User: What surface does this minibinder cover on its target, the Acb2/Tad1 hairpin domain-containing protein from Tegunavirus?

Target: MIEDIKGYKPHTDQKIETVNRIKSLEVELDKLFTEIETELVNEWSIIHAMDESPEADAAFDDNSERYRQVATAKERLKEASMWACRAVFRPTESY

Starting binder: SEKRKEFRRILRAVEKEAEEELADVDDEEEADEILDRYRARLKAILDELAPDLDEDELDEHKMLIGQAMLSLKNQVDEQLARKRAAQ

Here is the predicted structure of the unmutated complex.
Amino acid sequence: MIEDIKGYKPHTDQKIETVNRIKSLEVELDKLFTEIETELVNEWSIIHAMDESPEADAAFDDNSERYRQVATAKERLKEASMWACRAVFRPTESY
Amino acid sequence: SEKRKEFRRILRAVEKEAEEELADVDDEEEADEILDRYRARLKAILDELAPDLDEDELDEHKMLIGQAMLSLKNQVDEQLARKRAAQ
Repeated sequence: MIEDIKGYKPHTDQKIETVNRIKSLEVELDKLFTEIETELVNEWSIIHAMDESPEADAAFDDNSERYRQVATAKERLKEASMWACRAVFRPTESY
Repeated sequence: SEKRKEFRRILRAVEKEAEEELADVDDEEEADEILDRYRARLKAILDELAPDLDEDELDEHKMLIGQAMLSLKNQVDEQLARKRAAQ
């Protein structure tokens, strides 16, 4: 990025800077959610190696619900980022 | 539910077949081709089941396919990483 005016940023540059911060934070939080997702997938592999049993079925149900929870968190994060960025550029446009 | 338990049995069987096929793969491109074949197979199985599933059940089954495929991908990536580290 080229900075032509030191100490002063036009409104458009300030909005771009804010959007970049939002996207950067989204990436960092998504990375942490992906680490959680990876742990749940590794647990899936362990549970998969168990013989079929009521205990294995309960472990699958529990693991599947927790996987669904982190998948939902990742989707809600994308939605939150999208809406926040939209608000930065078009806060007063038509509804 | 009985539909979810039955689908998990299908996933266990397909994952086991895929693990056996992936066991000696040394090439990431070959691994990805194998994974794509099993993903397509699971999607075809789900397409046959879909008329009996409501929208929430269908989403659950899609999620389970995704989880199984990511598990296989992680396993083969670890396998390939270990082989490279041993060199």

Expert: Its first and third helices cover a mostly helical surface, with the target's aromatic Trp44, His48, Phe60 and Tyr67 flanked by charged Glu52, Asp61 and Arg68. All structures and outcomes here are predicted, and none is measured.

User: What does Gln67Ile/Leu70Ala do in the binder's third helix?

Expert: Gln67 lies against the target's Trp44 and Tyr67 and hydrogen-bonds to its Asn63, while Leu70 touches its Glu37 and Val41. The pair is a predicted gain and becomes the running best. Ile67 keeps both aromatic contacts without the hydrogen bond, and Ala70 touches only Val41. A hydrocarbon side chain may suit those rings better, though neither mutation is tested alone.

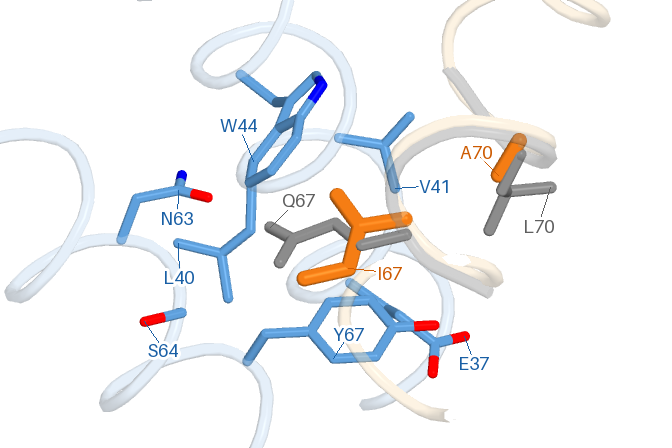
Gln67Ile/Leu70Ala near target Val41, Trp44 and Tyr67, with old side chains gray, new ones orange and target residues blue. Each close-up shows one of several predicted models, with close polar atoms joined by dashes; a bond that most other predictions lack is treated as absent in the text.

User: What about Ser71Lys?

Expert: The binder's Ser71 hydrogen-bonds to the target's Ser45. Lysine brings a large predicted loss, with no reliable binding arrangement. It is probably too long for this spot.

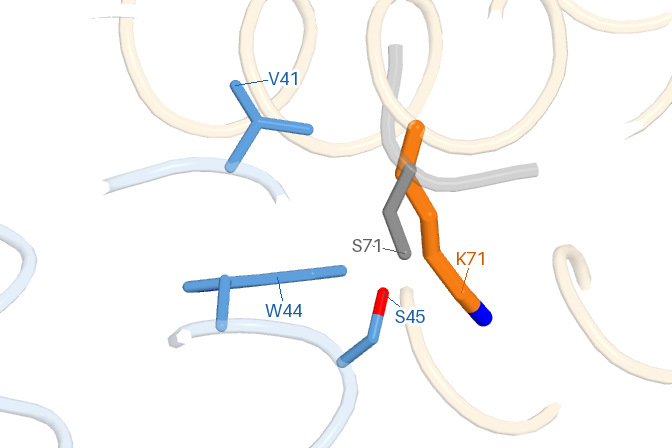
Ser71Lys with target Val41, Trp44 and Ser45.

User: And Arg8Asn/Asn74Gln?

Expert: Arg8, in the first helix, forms salt bridges with the target's Asp57 and Asp61 and touches Phe60. Asn74, in the third, hydrogen-bonds to target Asn42. The variant is superior by the score and is carried forward. Asn8 keeps Phe60 and hydrogen-bonds to His48, Gln74 rests against Val41, and the binder's Arg4 reaches Phe60. These contacts may outweigh the lost bonds, but the credit cannot be divided.

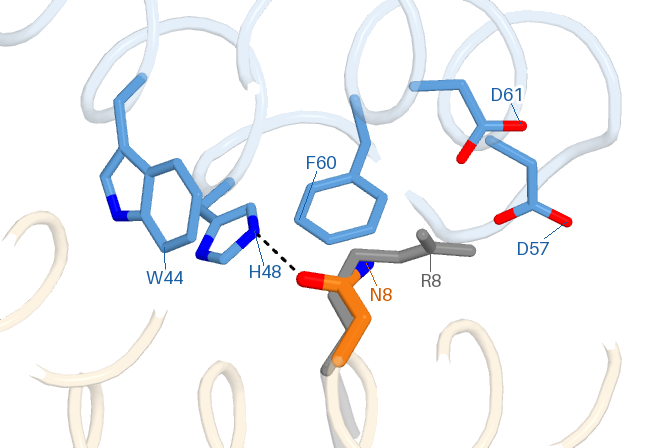
Arg8Asn with target His48, Asp57, Phe60 and Asp61.

User: How does Glu60Asp fare?

Expert: The binder's Glu60, in the third helix, forms a salt bridge with target Arg68. Shortening it is predicted to improve binding, giving a new running best. Asp60 keeps the bridge, while Arg4 loses some packing against Phe60 and Asp61. A less flexible acid may be easier to hold in place, though the contacts show no clear cause.

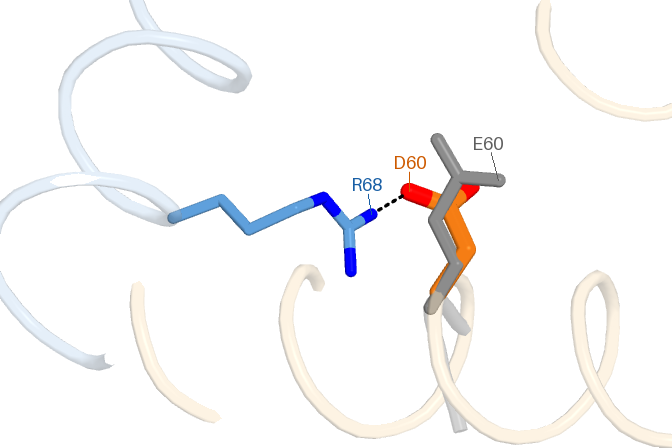
Glu60Asp with target Arg68.

User: What happens with Glu15Ile?

Expert: Glu15, in the first helix, hydrogen-bonds to the target's Trp44 and His48. The result is a large predicted loss. Isoleucine touches both rings but cannot accept hydrogen bonds from their NH groups, which probably matters. Asn8 also loses its bond to His48.

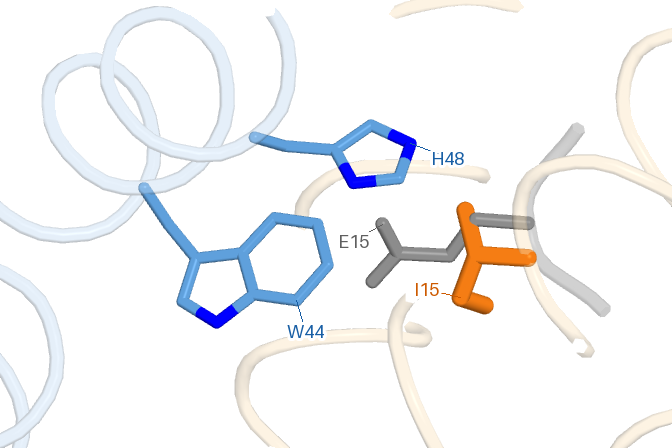
Glu15Ile with target Trp44 and His48.

User: What of Met63Leu/Ser71Lys?

Expert: Met63, in the third helix, lies against the target's Ser64, Tyr67 and Arg68, and Ser71 bonds to Ser45. This pair is far inferior by the score and yields no dependable model of the complex. The lysine could account for that, so Met63Leu cannot be judged.

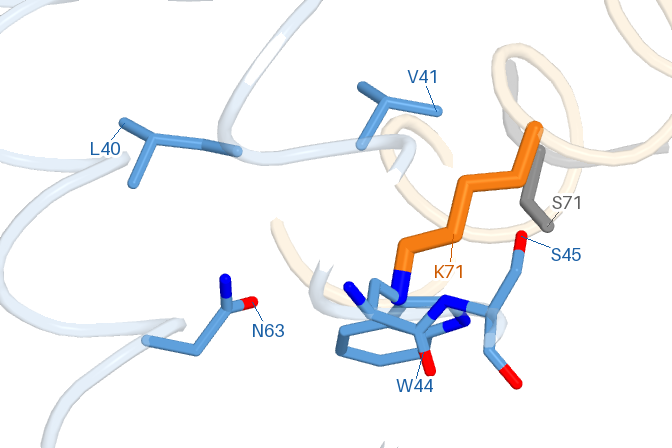
Ser71Lys, overlaid on the earlier pose, with target Val41, Trp44 and Ser45.

User: And Ser71Lys alone on the current running best?

Expert: It again replaces the serine bonded to Ser45, and is predicted to impair binding severely. The binder shifts, with Lys71 against the target's Val41, Trp44 and Tyr67 and hydrogen-bonded to Asn63. The Arg4 bond to Ser64 and the Asn8 bond to His48 disappear. Making room for lysine seems to disturb the wider interface.

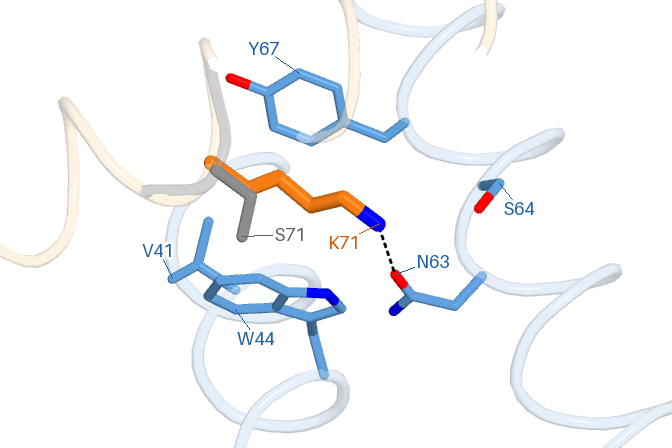
Ser71Lys with target Val41, Trp44, Asn63 and Tyr67, the old binder overlaid on the new pose.

User: What does Arg4Lys do?

Expert: Arg4, early in the first helix, forms a salt bridge with target Asp61, hydrogen-bonds to Ser64 and sits near the like-charged Arg68. Predicted binding is essentially unchanged, so arginine stays. Lys4 gives up the bridge but keeps the Ser64 bond and touches Phe60, while the binder's Lys5 meets Asp57. The bridge appears replaceable.

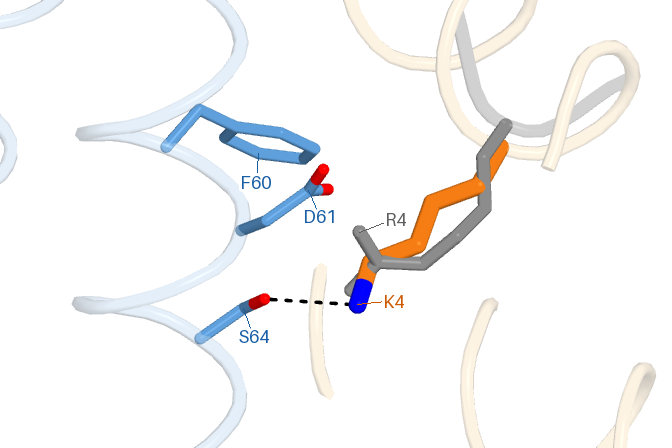
Arg4Lys with target Phe60, Asp61 and Ser64.

User: How about Glu19Lys/Ser71Lys?

Expert: Glu19, in the first helix, has no lasting target contact, and Ser71 bonds to Ser45. Together they give a predicted loss. The binder shifts, with Lys71 placed as before, while Lys19 touches Trp44 and His48 and hydrogen-bonds to Ser45. The loss is smaller than with Ser71Lys alone, so Lys19 may partly compensate.

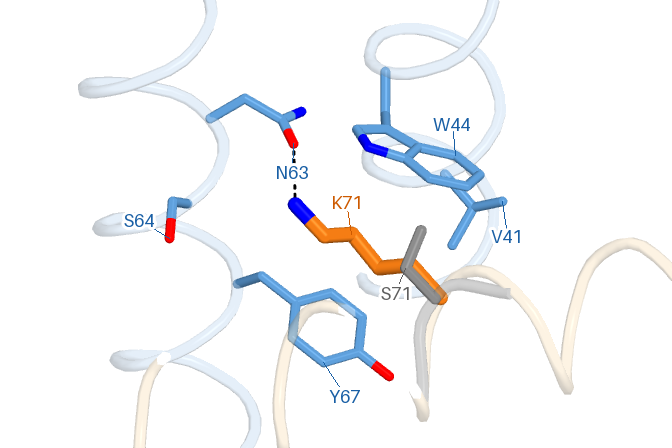
Ser71Lys with target Val41, Trp44, Asn63 and Tyr67, the old binder overlaid on the new pose.

User: What comes of Leu64Ile/Gln75Ser?

Expert: In the third helix, Leu64 contacts the target's Trp44 and Phe60, and Gln75 only grazes Ser45. The variant is far inferior by the score. Ile64 keeps only Trp44, Ser75 makes no regular contact, and Asn8 loses His48 and Phe60. Isoleucine branches nearer the backbone and may fit the rings poorly, although Ser75 could contribute.

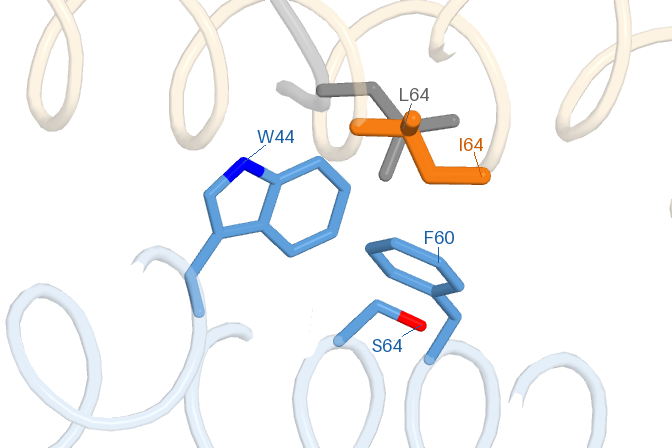
Leu64Ile with target Trp44, Phe60 and Ser64.

User: And Ile67Glu?

Expert: The binder's Ile67 rests against target Trp44 and Tyr67. A large predicted loss follows. Glutamate touches the same rings, while Met63 loses Ser64. The likely cost is shielding a charge from water, since neutral glutamine and isoleucine are both accommodated here.

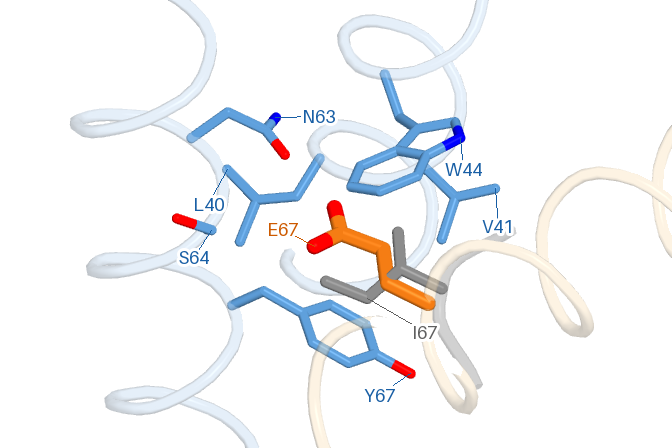
Ile67Glu with target Trp44 and Tyr67.

User: What about Glu15Asp/Leu64Ile?

Expert: Glu15 bonds to Trp44 and His48, and Leu64 touches Trp44 and Phe60. Changing both is predicted to impair binding greatly, and no trustworthy placement emerges. Aspartate may be too short to reach its partners, but Ile64 could also be responsible.

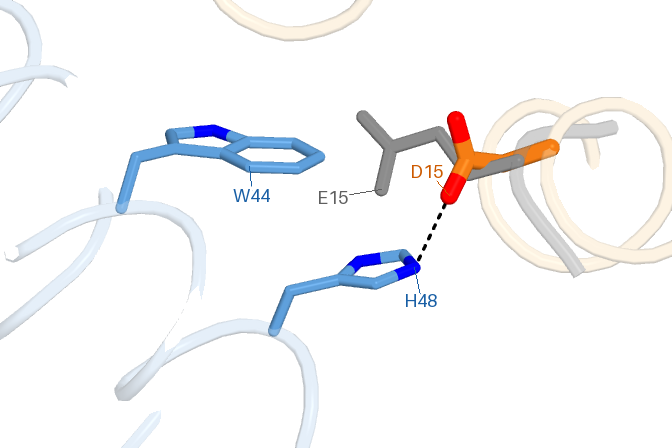
Glu15Asp with target Trp44 and His48.

User: What does Arg12Glu do?

Expert: Arg12, in the first helix, lies against target His48 and hydrogen-bonds to the backbone of Met50, in a loop. Reversing its charge gives a large predicted loss, leaving the binder's position uncertain. Glutamate cannot donate that bond and may be repelled by the loop's Asp51 and Glu52.

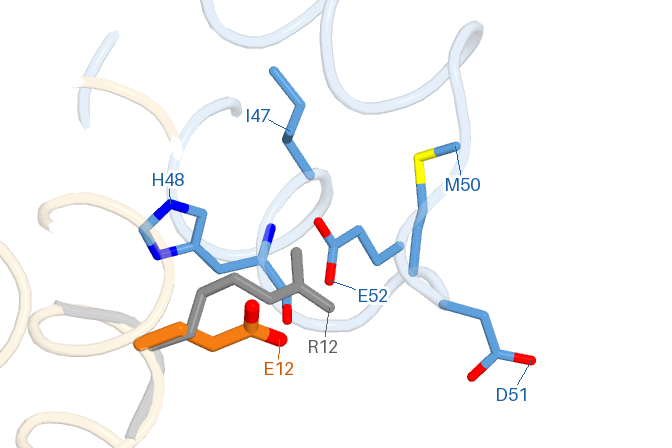
Arg12Glu, overlaid on the earlier pose, with target His48, Met50, Asp51 and Glu52.

User: How does Glu15Ser fare?

Expert: It replaces the glutamate bonded to Trp44 and His48, and is far inferior by the score. Ser15 merely touches Trp44, and Asn8 loses its His48 bond. Taken with the other substitutions here, this suggests a need for both reach and hydrogen-bond acceptors.

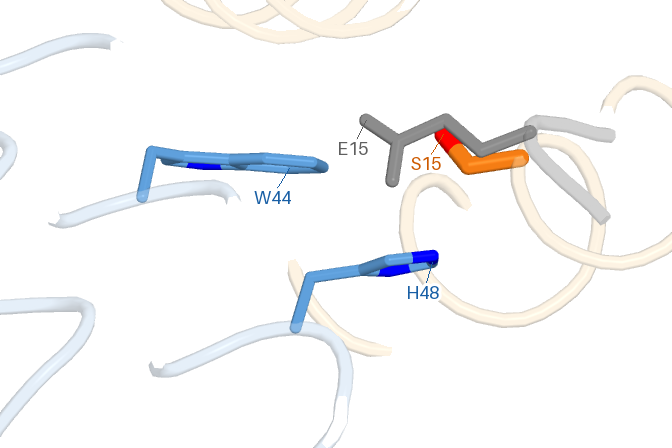
Glu15Ser with target Trp44 and His48.

User: And Ser71Met/Gln75Thr?

Expert: Ser71 bonds to target Ser45, which Gln75 just brushes. The predicted loss is large, and the complex cannot be modelled reliably. Methionine is uncharged, so bulk or the missing hydroxyl may be the trouble at 71, though Thr75's role is unresolved.

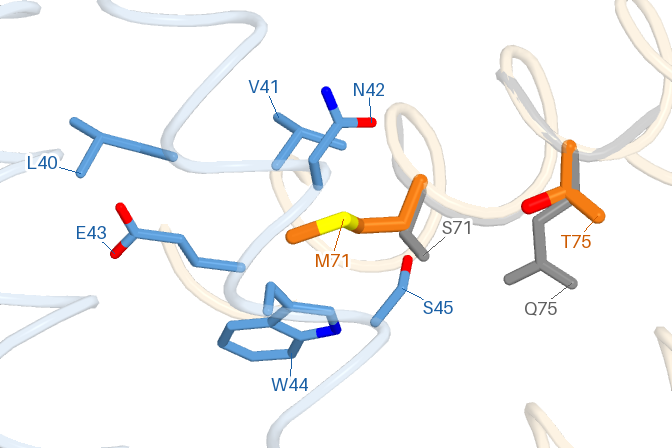
Ser71Met/Gln75Thr, overlaid on the earlier pose, with target Val41, Trp44 and Ser45.

User: What happens with Arg4Lys/Ala68Ser?

Expert: Arg4 bonds to Asp61 and Ser64, while Ala68, in the third helix, touches Trp44. The variant is about level by the score, and the running best stands. Lys4 again contacts Phe60 and Ser64, Ser68 keeps Trp44, and Arg12 gains a salt bridge with Glu52 as Arg9 loses packing there. Serine is apparently small enough to substitute for alanine.

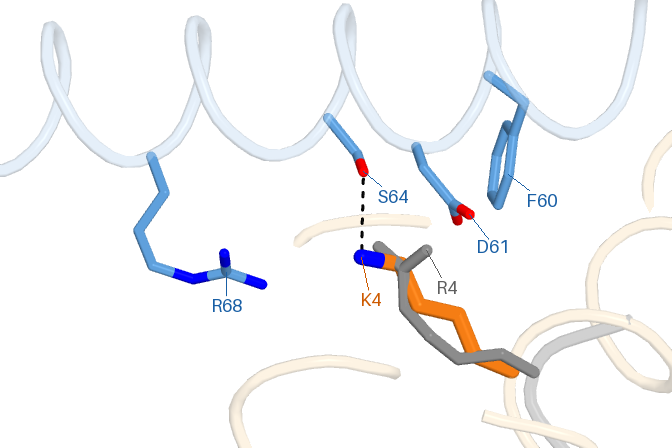
Arg4Lys with target Phe60, Asp61, Ser64 and Arg68.

User: What about Arg4Tyr/Ala70Trp?

Expert: Arg4 bonds to Asp61 and Ser64, and Ala70 touches Val41. These mutations are predicted to impair binding sharply, with no convincing arrangement of the two proteins. Tyrosine removes a charge beside Asp61 and tryptophan may crowd Val41, so either could be responsible.

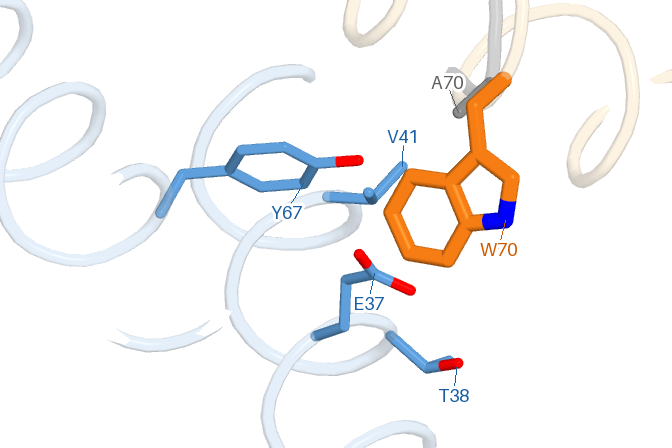
Ala70Trp, overlaid on the earlier pose, with target Glu37, Thr38, Val41 and Tyr67.

User: Which design is best overall?

Expert: The one carrying Arg8Asn/Glu60Asp/Gln67Ile/Leu70Ala/Asn74Gln. It shows a large predicted gain over the start, with a confidently modelled interface.

Its sequence: SEKRKEFNRILRAVEKEAEEELADVDDEEEADEILDRYRARLKAILDELAPDLDEDELDDHKMLIGIAMASLKQQVDEQLARKRAAQ

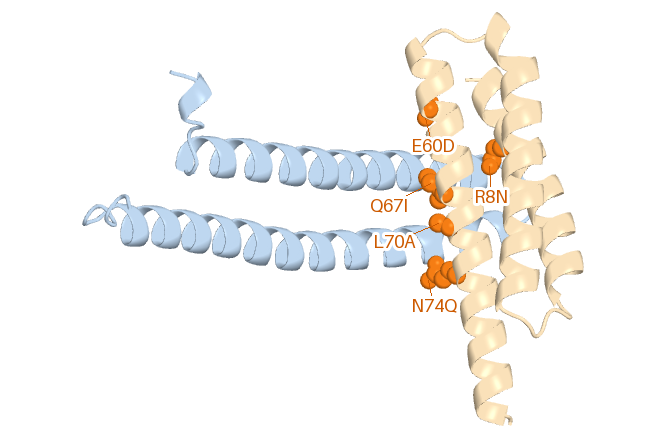
The final complex, with the target pale blue, the binder pale orange and side chains that differ from the start as orange spheres.

User: What does this target want from a binder?

Expert: The predictions favor hydrophobic cover around the target's Trp44, Phe60 and Tyr67, supplied by the binder's Leu11, Met63, Leu64 and Ile67. They favor Glu15 for hydrogen bonds to Trp44 and His48, Arg12 beside the acidic loop, a short acid at binder position 60 facing Arg68, and a small serine at 71 facing Ser45. Position 4 takes arginine or lysine, and 68 alanine or serine. Asn8, Ala70 and Gln74 appear in the gains, but only as parts of pairs.

They disfavor long side chains at 71, an acid at 12 or 67, and shorter or nonpolar replacements for Glu15. Isoleucine at 64, tyrosine at 4 and tryptophan at 70 are also suspect, though each is seen only alongside another mutation.